Engineer: The target is a DUF2969 domain-containing protein from Fructobacillus, possibly a single domain of it.

Its sequence is: MSKKNQSFAVSLKKEGDLVKVFVDEREIGQIEENQGTFAGTLGKQVVIASAQSEDEALQAMLASYNLYY

The starting 93-residue minibinder is: SNASNADIRRFYRRFLKDLRKEAERRGLKTPAELLKVVKYGEETMAKYGIEVSLVRVSDKTVEFVFSLDEDNPPSYDEVRAHVDDIVEKVINQ

Folding the sequences together gives this model.
């Protein structure tokens, strides 16, 4: 029952309806809330258009980030 | 090599890279298709004791966490063997 953890930090900066997402002090994309759904972009590419929560959008963005970077 | 190495993130990223290569070879390229591939890939890794999660630390900070059950860590080859089946699942949806 030994567990090993490793992690990286993700910083969020809220600017109105946008949440900018940073890894290693680099803006990787943003989340935009519109009427209860959340769109996540990585760079200029929309990776999820209608997430049900900010965390779902963030998870999609980070999955795409890990896939390419 | 074995997942019990000090760099679980590197193991995870290596697997995702191999998933992406096969997905693209089979013609999957949209963000939605690739997210499905990642979702099935993460489900497969979880069966081998490698889990990922998003842990909110504060309003301004979250952590992307990799955890490994060290009791019976997988080899990379064991996990890599699932790439074709994962991509096929996405193609057949």
């Amino acid at each position: 029952m030994s567990k090993k953890n490793q992690s990286f930090a993700v910083s969020l900066k809220k600017e109105g309806d946008l949440v900018k997402v940073f890894v290693d002090e680099r803006e990787i994309g943003q989340i935009e809330e519109n009427q209860g759904t959340f769109a996540g972009t990585l760079g200029k590419q929309v990776v999820i258009a209608s997430a049900q929560s900010e965390d779902e959008a963030l998870q999609a963005m980070l999955a795409s980030y890990n896939l390419y970077y | 090599s074995n997942a019990s190495n000090a760099d679980i993130r590197r193991f995870y990223r290596r697997f995702l890279k191999d998933l992406r290569k096969e997905a693209e070879r089979r013609g999957l390229k949209t963000p939605a298709e690739l997210l499905k591939v990642v979702k099935y890939g993460e489900e497969t890794m979880a069966k081998y004791g490698i889990e990922v999660s998003l842990v909110r630390v504060s309003d301004k900070t979250v952590e992307f966490v990799f955890s490994l059950d060290e009791d019976n860590p997988p080899s990379y080859d064991e996990v890599r063997a699932h790439v074709d089946d994962i991509v096929e699942k996405v193609i057949n949806q």

Where is the site?

Analyst: It spans the target's N-terminal strand, which pairs with the binder's second strand, and the target helix from Glu54 to Tyr68. All structures and binding changes here are computational predictions, not observations.

Engineer: The first mutant changes binder arginine 9 to isoleucine and valine 62 to alanine. What happens?

Analyst: Arg9, in the first helix, touches target Gln6 and Phe8; Val62, in the second strand, pairs with target Val10 and touches Leu58. The modelled interface improves, making this the running best. Ile9 lies against target Gln6 and Ser7, while Ala62 keeps only the backbone pairing. Binder Arg13 switches its hydrogen bond from target Tyr69 to Asn66. The helix may sit better, but neither change can be credited alone.

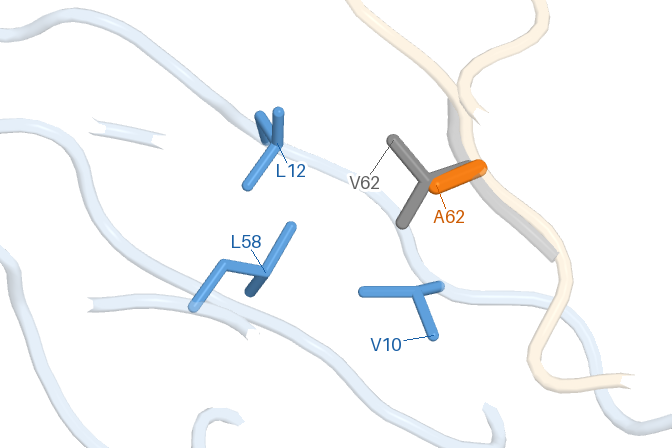
Valine 62 to alanine near target Val10, Leu12 and Leu58, with the old side chain gray, the new orange and target residues blue. Here and below, any dashes link polar atoms that lie close in one sampled model; the text follows the consensus of the predictions, so the two can differ.

Engineer: What about leucine 16 to tryptophan with phenylalanine 66 to glutamate?

Analyst: Leu16 touches target Asn66 and Leu67, and Phe66 rests on target Gln6 and Phe8. This mutant is strongly disfavored by the calculation. It cannot be placed reliably, so crowding by tryptophan and burial of a charge are only possible explanations.

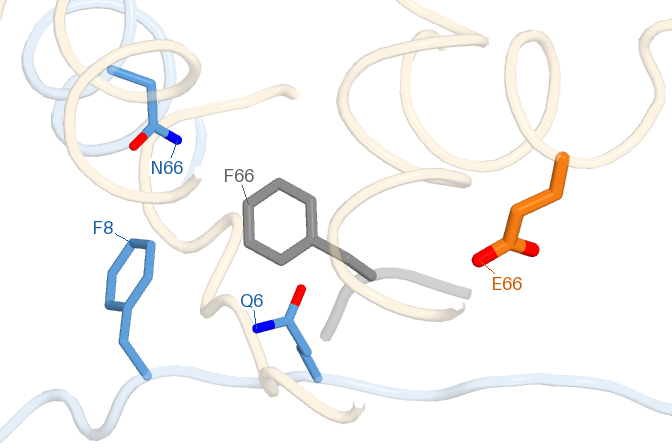
Phenylalanine 66 to glutamate, overlaid on the earlier design's pose, with target Gln6, Phe8 and Asn66.

Engineer: And leucine 68 to phenylalanine?

Analyst: Leu68 pairs with target Lys4, backbone to backbone. The change is predicted to be neutral. The ring adds contact with target Lys4 and Gln6, but binder Asp7 and Ile8 lose contacts there, perhaps offsetting it.

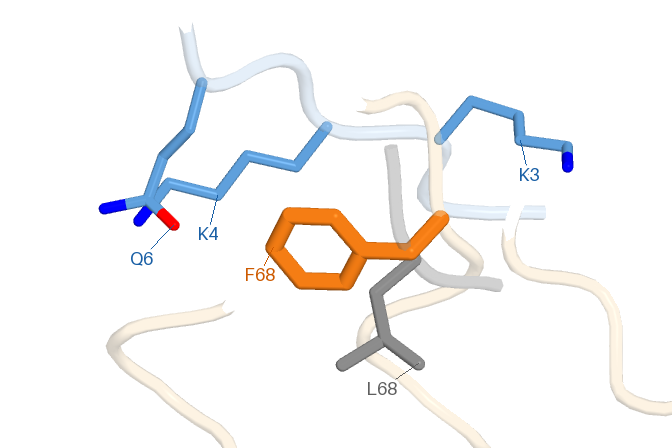
Leucine 68 to phenylalanine beside target Lys3, Lys4 and Gln6.

Engineer: How does isoleucine 8 to arginine fare with leucine 34 to isoleucine?

Analyst: Ile8 sits against target Lys4 and Gln6, and Leu34, in the second helix, against target Leu67. The pair is expected to reduce affinity greatly. Arg8 retains only Gln6, Ile34 hardly reaches Leu67, and binder Arg20 loses its hydrogen bond to that leucine. Looser packing at either site, or repulsion from target Lys4, could be responsible.

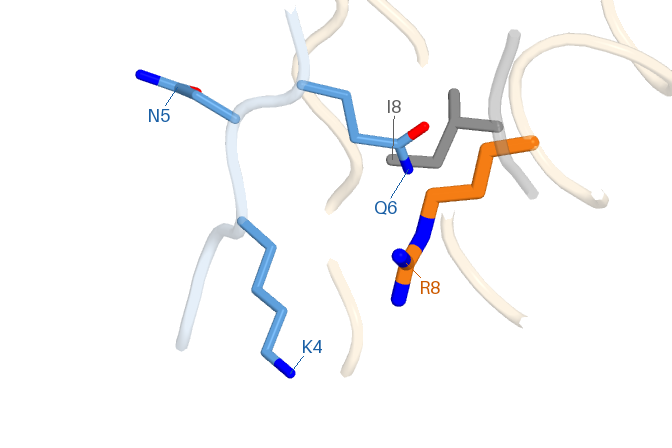
Isoleucine 8 to arginine beside target Lys4, Asn5 and Gln6.

Engineer: Serine 67 to lysine?

Analyst: Ser67, on the second strand, only grazes target Lys3 through Asn5. Predicted affinity stays about the same. Lysine also makes little contact, which probably explains the tolerance.

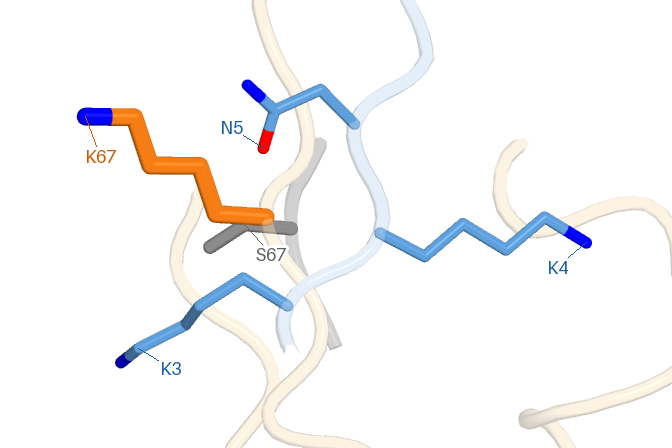
Serine 67 to lysine near target Lys3, Lys4 and Asn5.

Engineer: What of aspartate 7 to phenylalanine plus isoleucine 9 to leucine?

Analyst: Asp7 hydrogen-bonds to target Gln6, and Ile9 covers target Gln6 and Ser7. This mutant is a poorer predicted binder. Phe7 cannot make that bond, and Leu9 keeps its backbone bond but loses the packing. Either loss may matter.

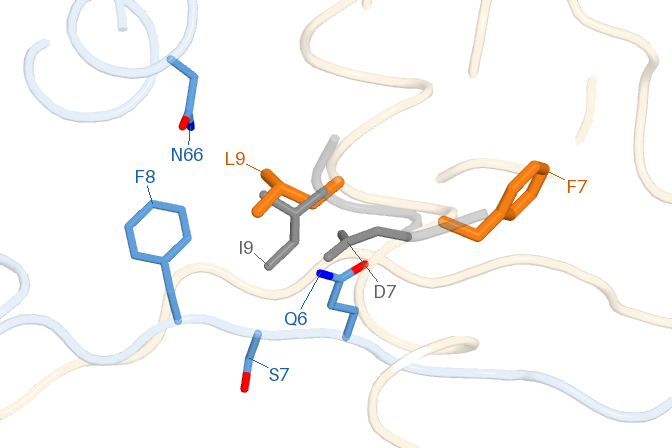
Isoleucine 9 to leucine and aspartate 7 to phenylalanine, with target Gln6, Ser7, Phe8 and Asn66.

Engineer: And phenylalanine 64 to aspartate?

Analyst: Phe64, midway along the second strand, pairs with target Phe8 and nestles against both it and Leu62. The change is predicted to be highly deleterious. No dependable bound structure emerges; a likely cause is the cost of stripping water from a carboxylate between hydrophobic residues.

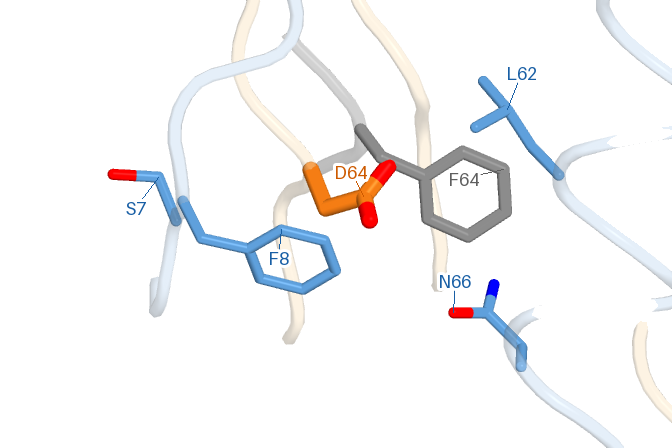
Phenylalanine 64 to aspartate among target Ser7, Phe8, Leu62 and Asn66.

Engineer: What does glutamate 70 to glutamine do?

Analyst: Glu70, in a loop, hydrogen-bonds to target Ser2 and touches Lys3 and Lys4. The calculation shows no real preference. Gln70 loses the side-chain bond and the Lys3 contact but keeps backbone pairing with Ser2, which may be enough.

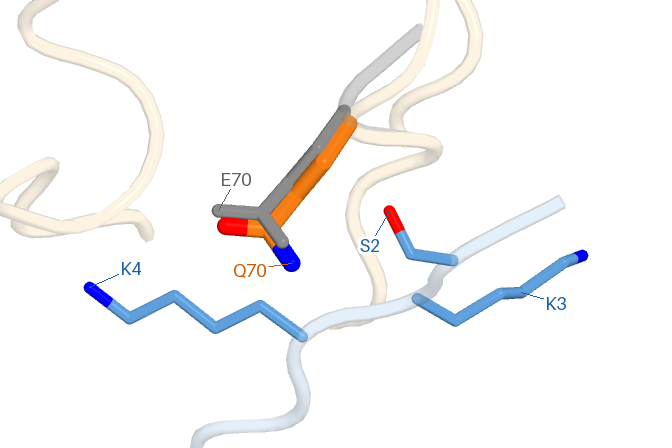
Glutamate 70 to glutamine beside target Ser2, Lys3 and Lys4.

Engineer: Lysine 60 to serine?

Analyst: Lys60, in the loop before the second strand, bonds to the backbone of target Leu12. This is predicted to be neutral. Serine makes the same main-chain bond, so the side chain seems to matter little.

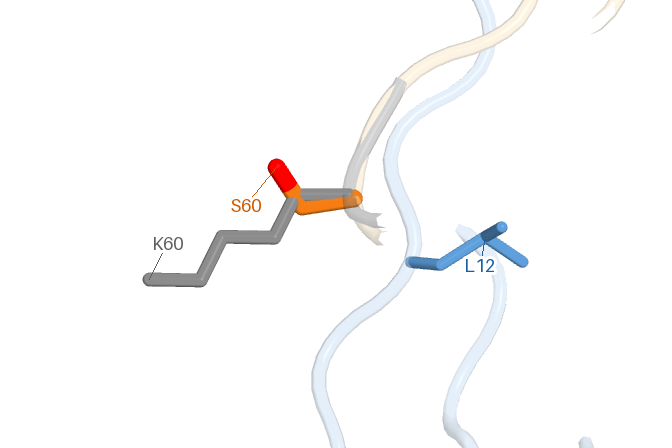
Lysine 60 to serine next to target Leu12.

Engineer: How about phenylalanine 64 to glutamine?

Analyst: Phe64, again, contacts target Phe8 and Leu62. The change is predicted to be beneficial, and this mutant becomes the running best. Gln64 keeps both contacts and the pairing, and adds a hydrogen bond to target Asn66. Longer than aspartate and uncharged, glutamine can plausibly pack with its methylenes while its amide finds a partner.

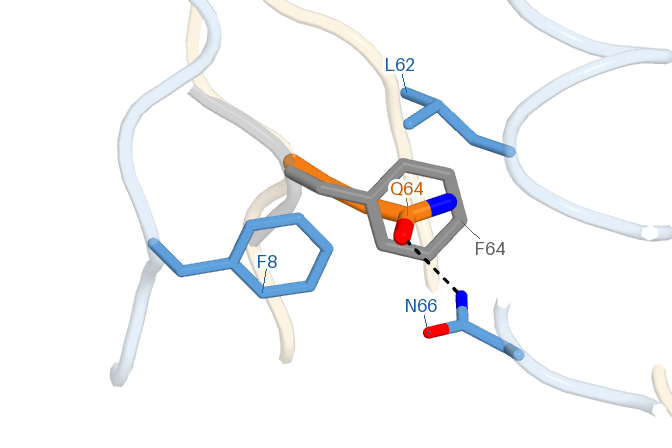
Phenylalanine 64 to glutamine among target Phe8, Leu62 and Asn66.

Engineer: And proline 31 to alanine?

Analyst: Pro31, in the second helix, touches target Gln45 and Val47. The modelled interface fares about equally. Ala31 keeps only Val47, suggesting that Gln45 contributes little.

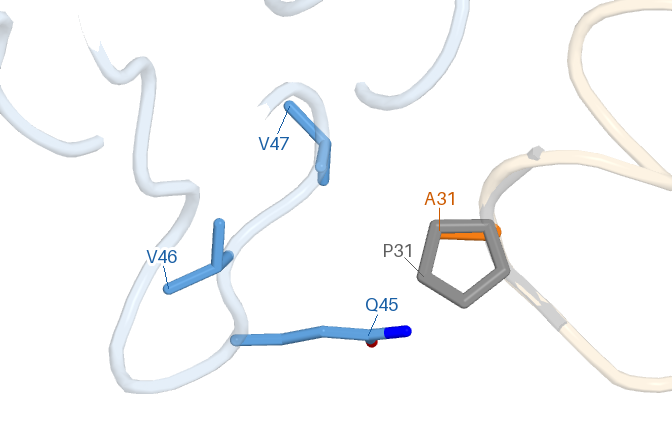
Proline 31 to alanine near target Gln45, Val46 and Val47.

Engineer: What follows from isoleucine 8 to serine with leucine 68 to methionine?

Analyst: Ile8 leans on target Lys4 and Gln6, while Leu68 pairs with that lysine. The modelled interface deteriorates. Met68 preserves the pairing, and Ser8 trades packing for a hydrogen bond to Gln6. Lost bulk at binder position 8 is a plausible cause, though it is not isolated.

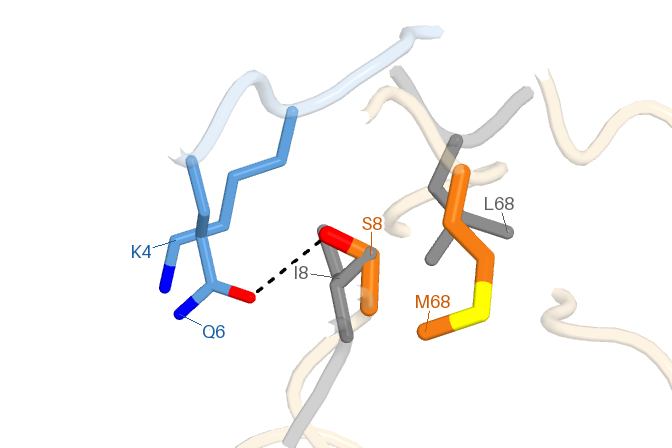
Isoleucine 8 to serine and leucine 68 to methionine, with target Lys4 and Gln6.

Engineer: Glutamate 63 to alanine?

Analyst: Glu63, on the second strand, hydrogen-bonds to target Ser7. Affinity is expected to hold roughly steady. Alanine merely brushes the target strand, so that bond appears dispensable.

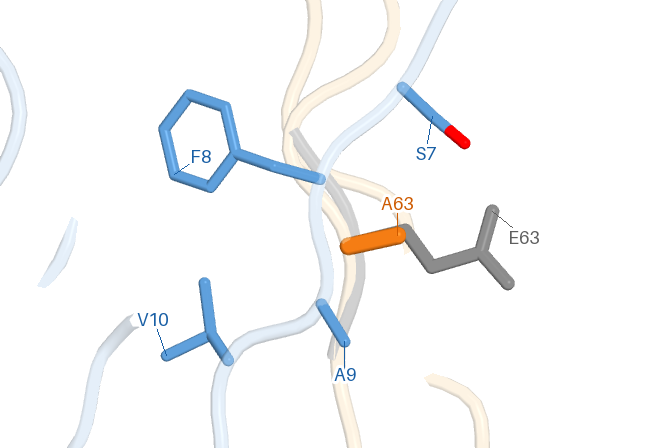
Glutamate 63 to alanine opposite target Ser7, Phe8, Ala9 and Val10.

Engineer: What about arginine 13 to asparagine?

Analyst: Arg13 reaches from the first helix to lie against target Asn66 and hydrogen-bond with it. The change is disfavored by the calculation. Asn13 scarcely contacts that residue, probably because it is too short.

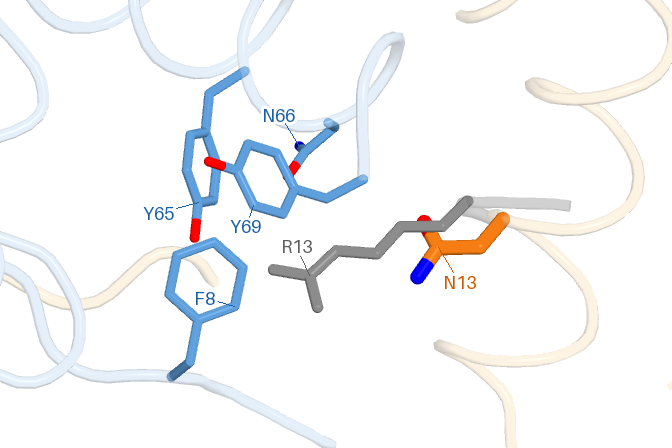
Arginine 13 to asparagine near target Phe8, Tyr65, Asn66 and Tyr69.

Engineer: And serine 4 to leucine with leucine 68 to glutamine?

Analyst: Ser4, in the first helix, skims target Lys4, the backbone partner of Leu68. Together the changes are predicted to be neutral. Leu4 finds no lasting contact, Gln68 keeps the pairing, and binder Asp69 gains a salt bridge to target Lys3 without net benefit. Position 68 seems to work mainly through its backbone.

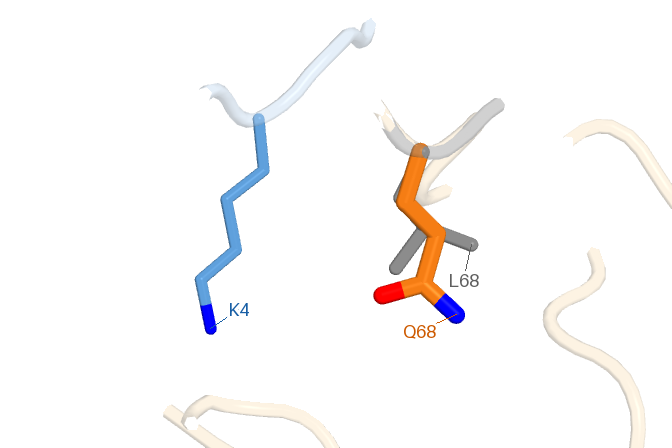
Leucine 68 to glutamine beside target Lys4.

Engineer: How does glutamate 63 to asparagine combine with glutamate 70 to glutamine?

Analyst: The glutamates hydrogen-bond to target Ser7 and Ser2, respectively. The combination is expected to reduce affinity. Both side-chain bonds disappear, along with the packing at position 70. Each glutamate is replaceable alone in earlier mutants, so the losses may add up, or asparagine may suit position 63 poorly.

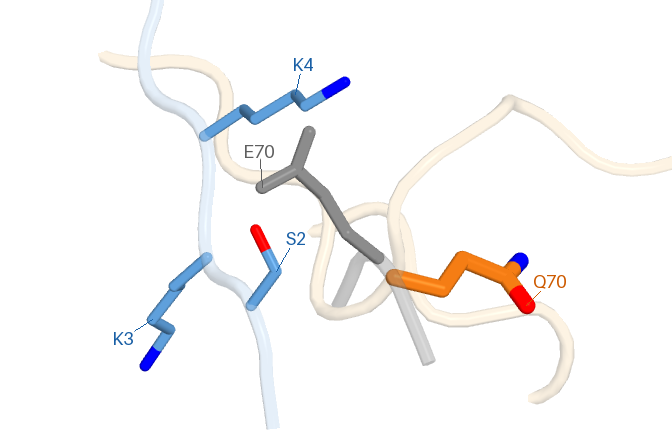
Glutamate 70 to glutamine with target Ser2, Lys3 and Lys4.

Engineer: Phenylalanine 66 to leucine?

Analyst: Phe66 pairs with target Gln6 and lays its ring against that residue and Phe8. This is predicted to be deleterious. Leu66 keeps only the backbone bond, and binder Glu70 loses a hydrogen bond to target Ser2. The ring apparently fills space that leucine cannot.

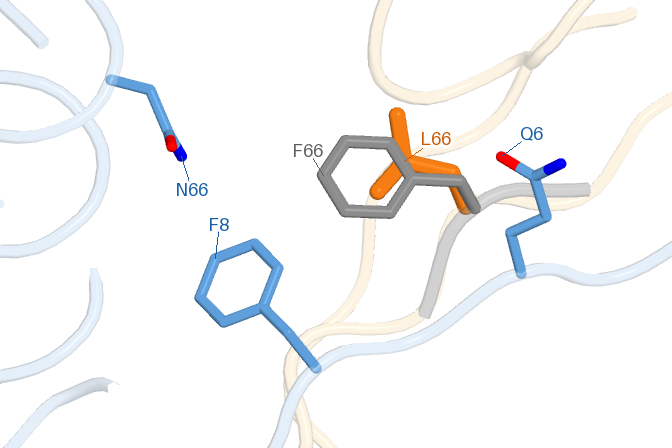
Phenylalanine 66 to leucine among target Gln6, Phe8 and Asn66.

Engineer: What about alanine 62 to valine with alanine 81 to proline?

Analyst: Ala62 pairs with target Val10, while Ala81, in the third helix, has no consistent target contact. The mutant is a comparable predicted binder. Val62 touches target Val10 and Leu58, and Pro81 stays off the interface. This hints that Ile9 accounts for the first mutant's gain, although the proline clouds the comparison.

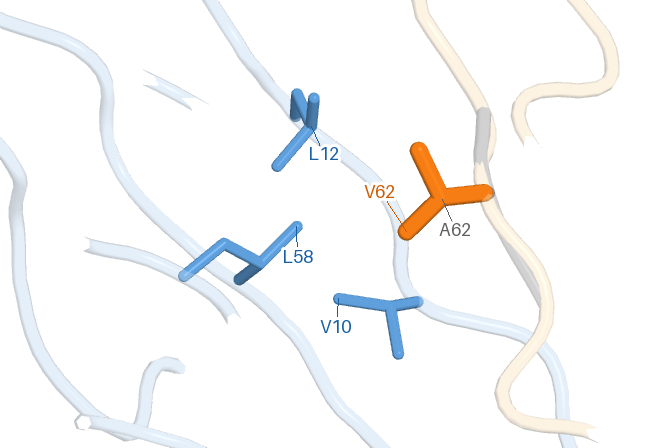
Alanine 62 to valine near target Val10, Leu12 and Leu58.

Engineer: And arginine 56 to isoleucine?

Analyst: Arg56, on the first strand, touches target Leu12 and forms salt bridges with target Glu54 and Asp55. The change is predicted to be neutral. Ile56 simply rests against Asp55. The bridges may bring little net gain because water competes for those charges.

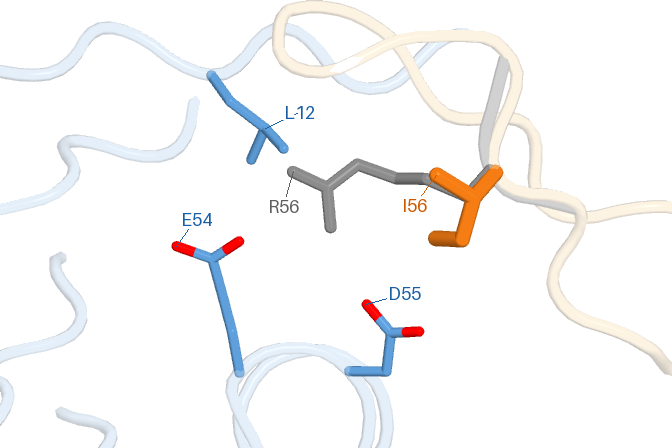
Arginine 56 to isoleucine near target Leu12, Glu54 and Asp55.

Engineer: Which design is best overall?

Analyst: The one carrying arginine 9 to isoleucine, valine 62 to alanine and phenylalanine 64 to glutamine. It is a far better predicted binder than the start, with a confidently modelled interface.

Its sequence is: SNASNADIIRFYRRFLKDLRKEAERRGLKTPAELLKVVKYGEETMAKYGIEVSLVRVSDKTAEQVFSLDEDNPPSYDEVRAHVDDIVEKVINQ

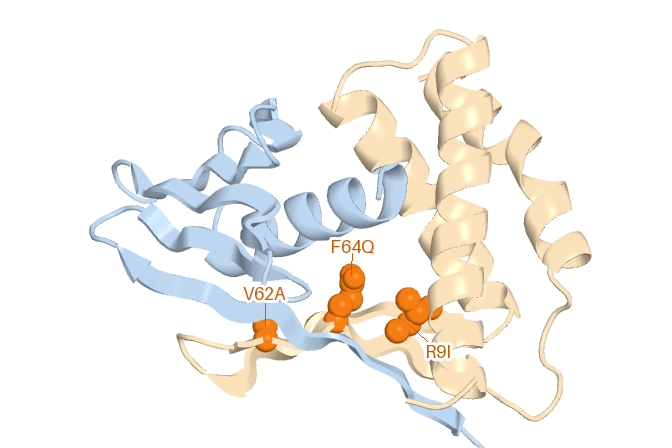
The final complex, with the target pale blue, the binder pale orange and side chains that differ from the start as orange spheres.

Engineer: So what does this target want from a binder?

Analyst: The predictions favor backbone pairing through binder positions 60, 62, 64, 66, 68 and 70, with well-fitted side chains around target Gln6, Phe8 and Asn66. That means glutamine at 64 to pack and hydrogen-bond, an aromatic ring at 66 and arginine's reach at 13. Isoleucines at 8 and 9 also look preferable, though only paired changes support this. Binder Leu16, Arg20, Leu34 and Val38 surround target Leu67, but their separate contributions are unresolved.

Binder positions 31, 56, 60, 67 and 68 tolerate substitution, as do 63 and 70 singly. The calculation disfavors aspartate at 64, leucine at 66, asparagine at 13, and the paired replacement of Glu63 and Glu70 with amides.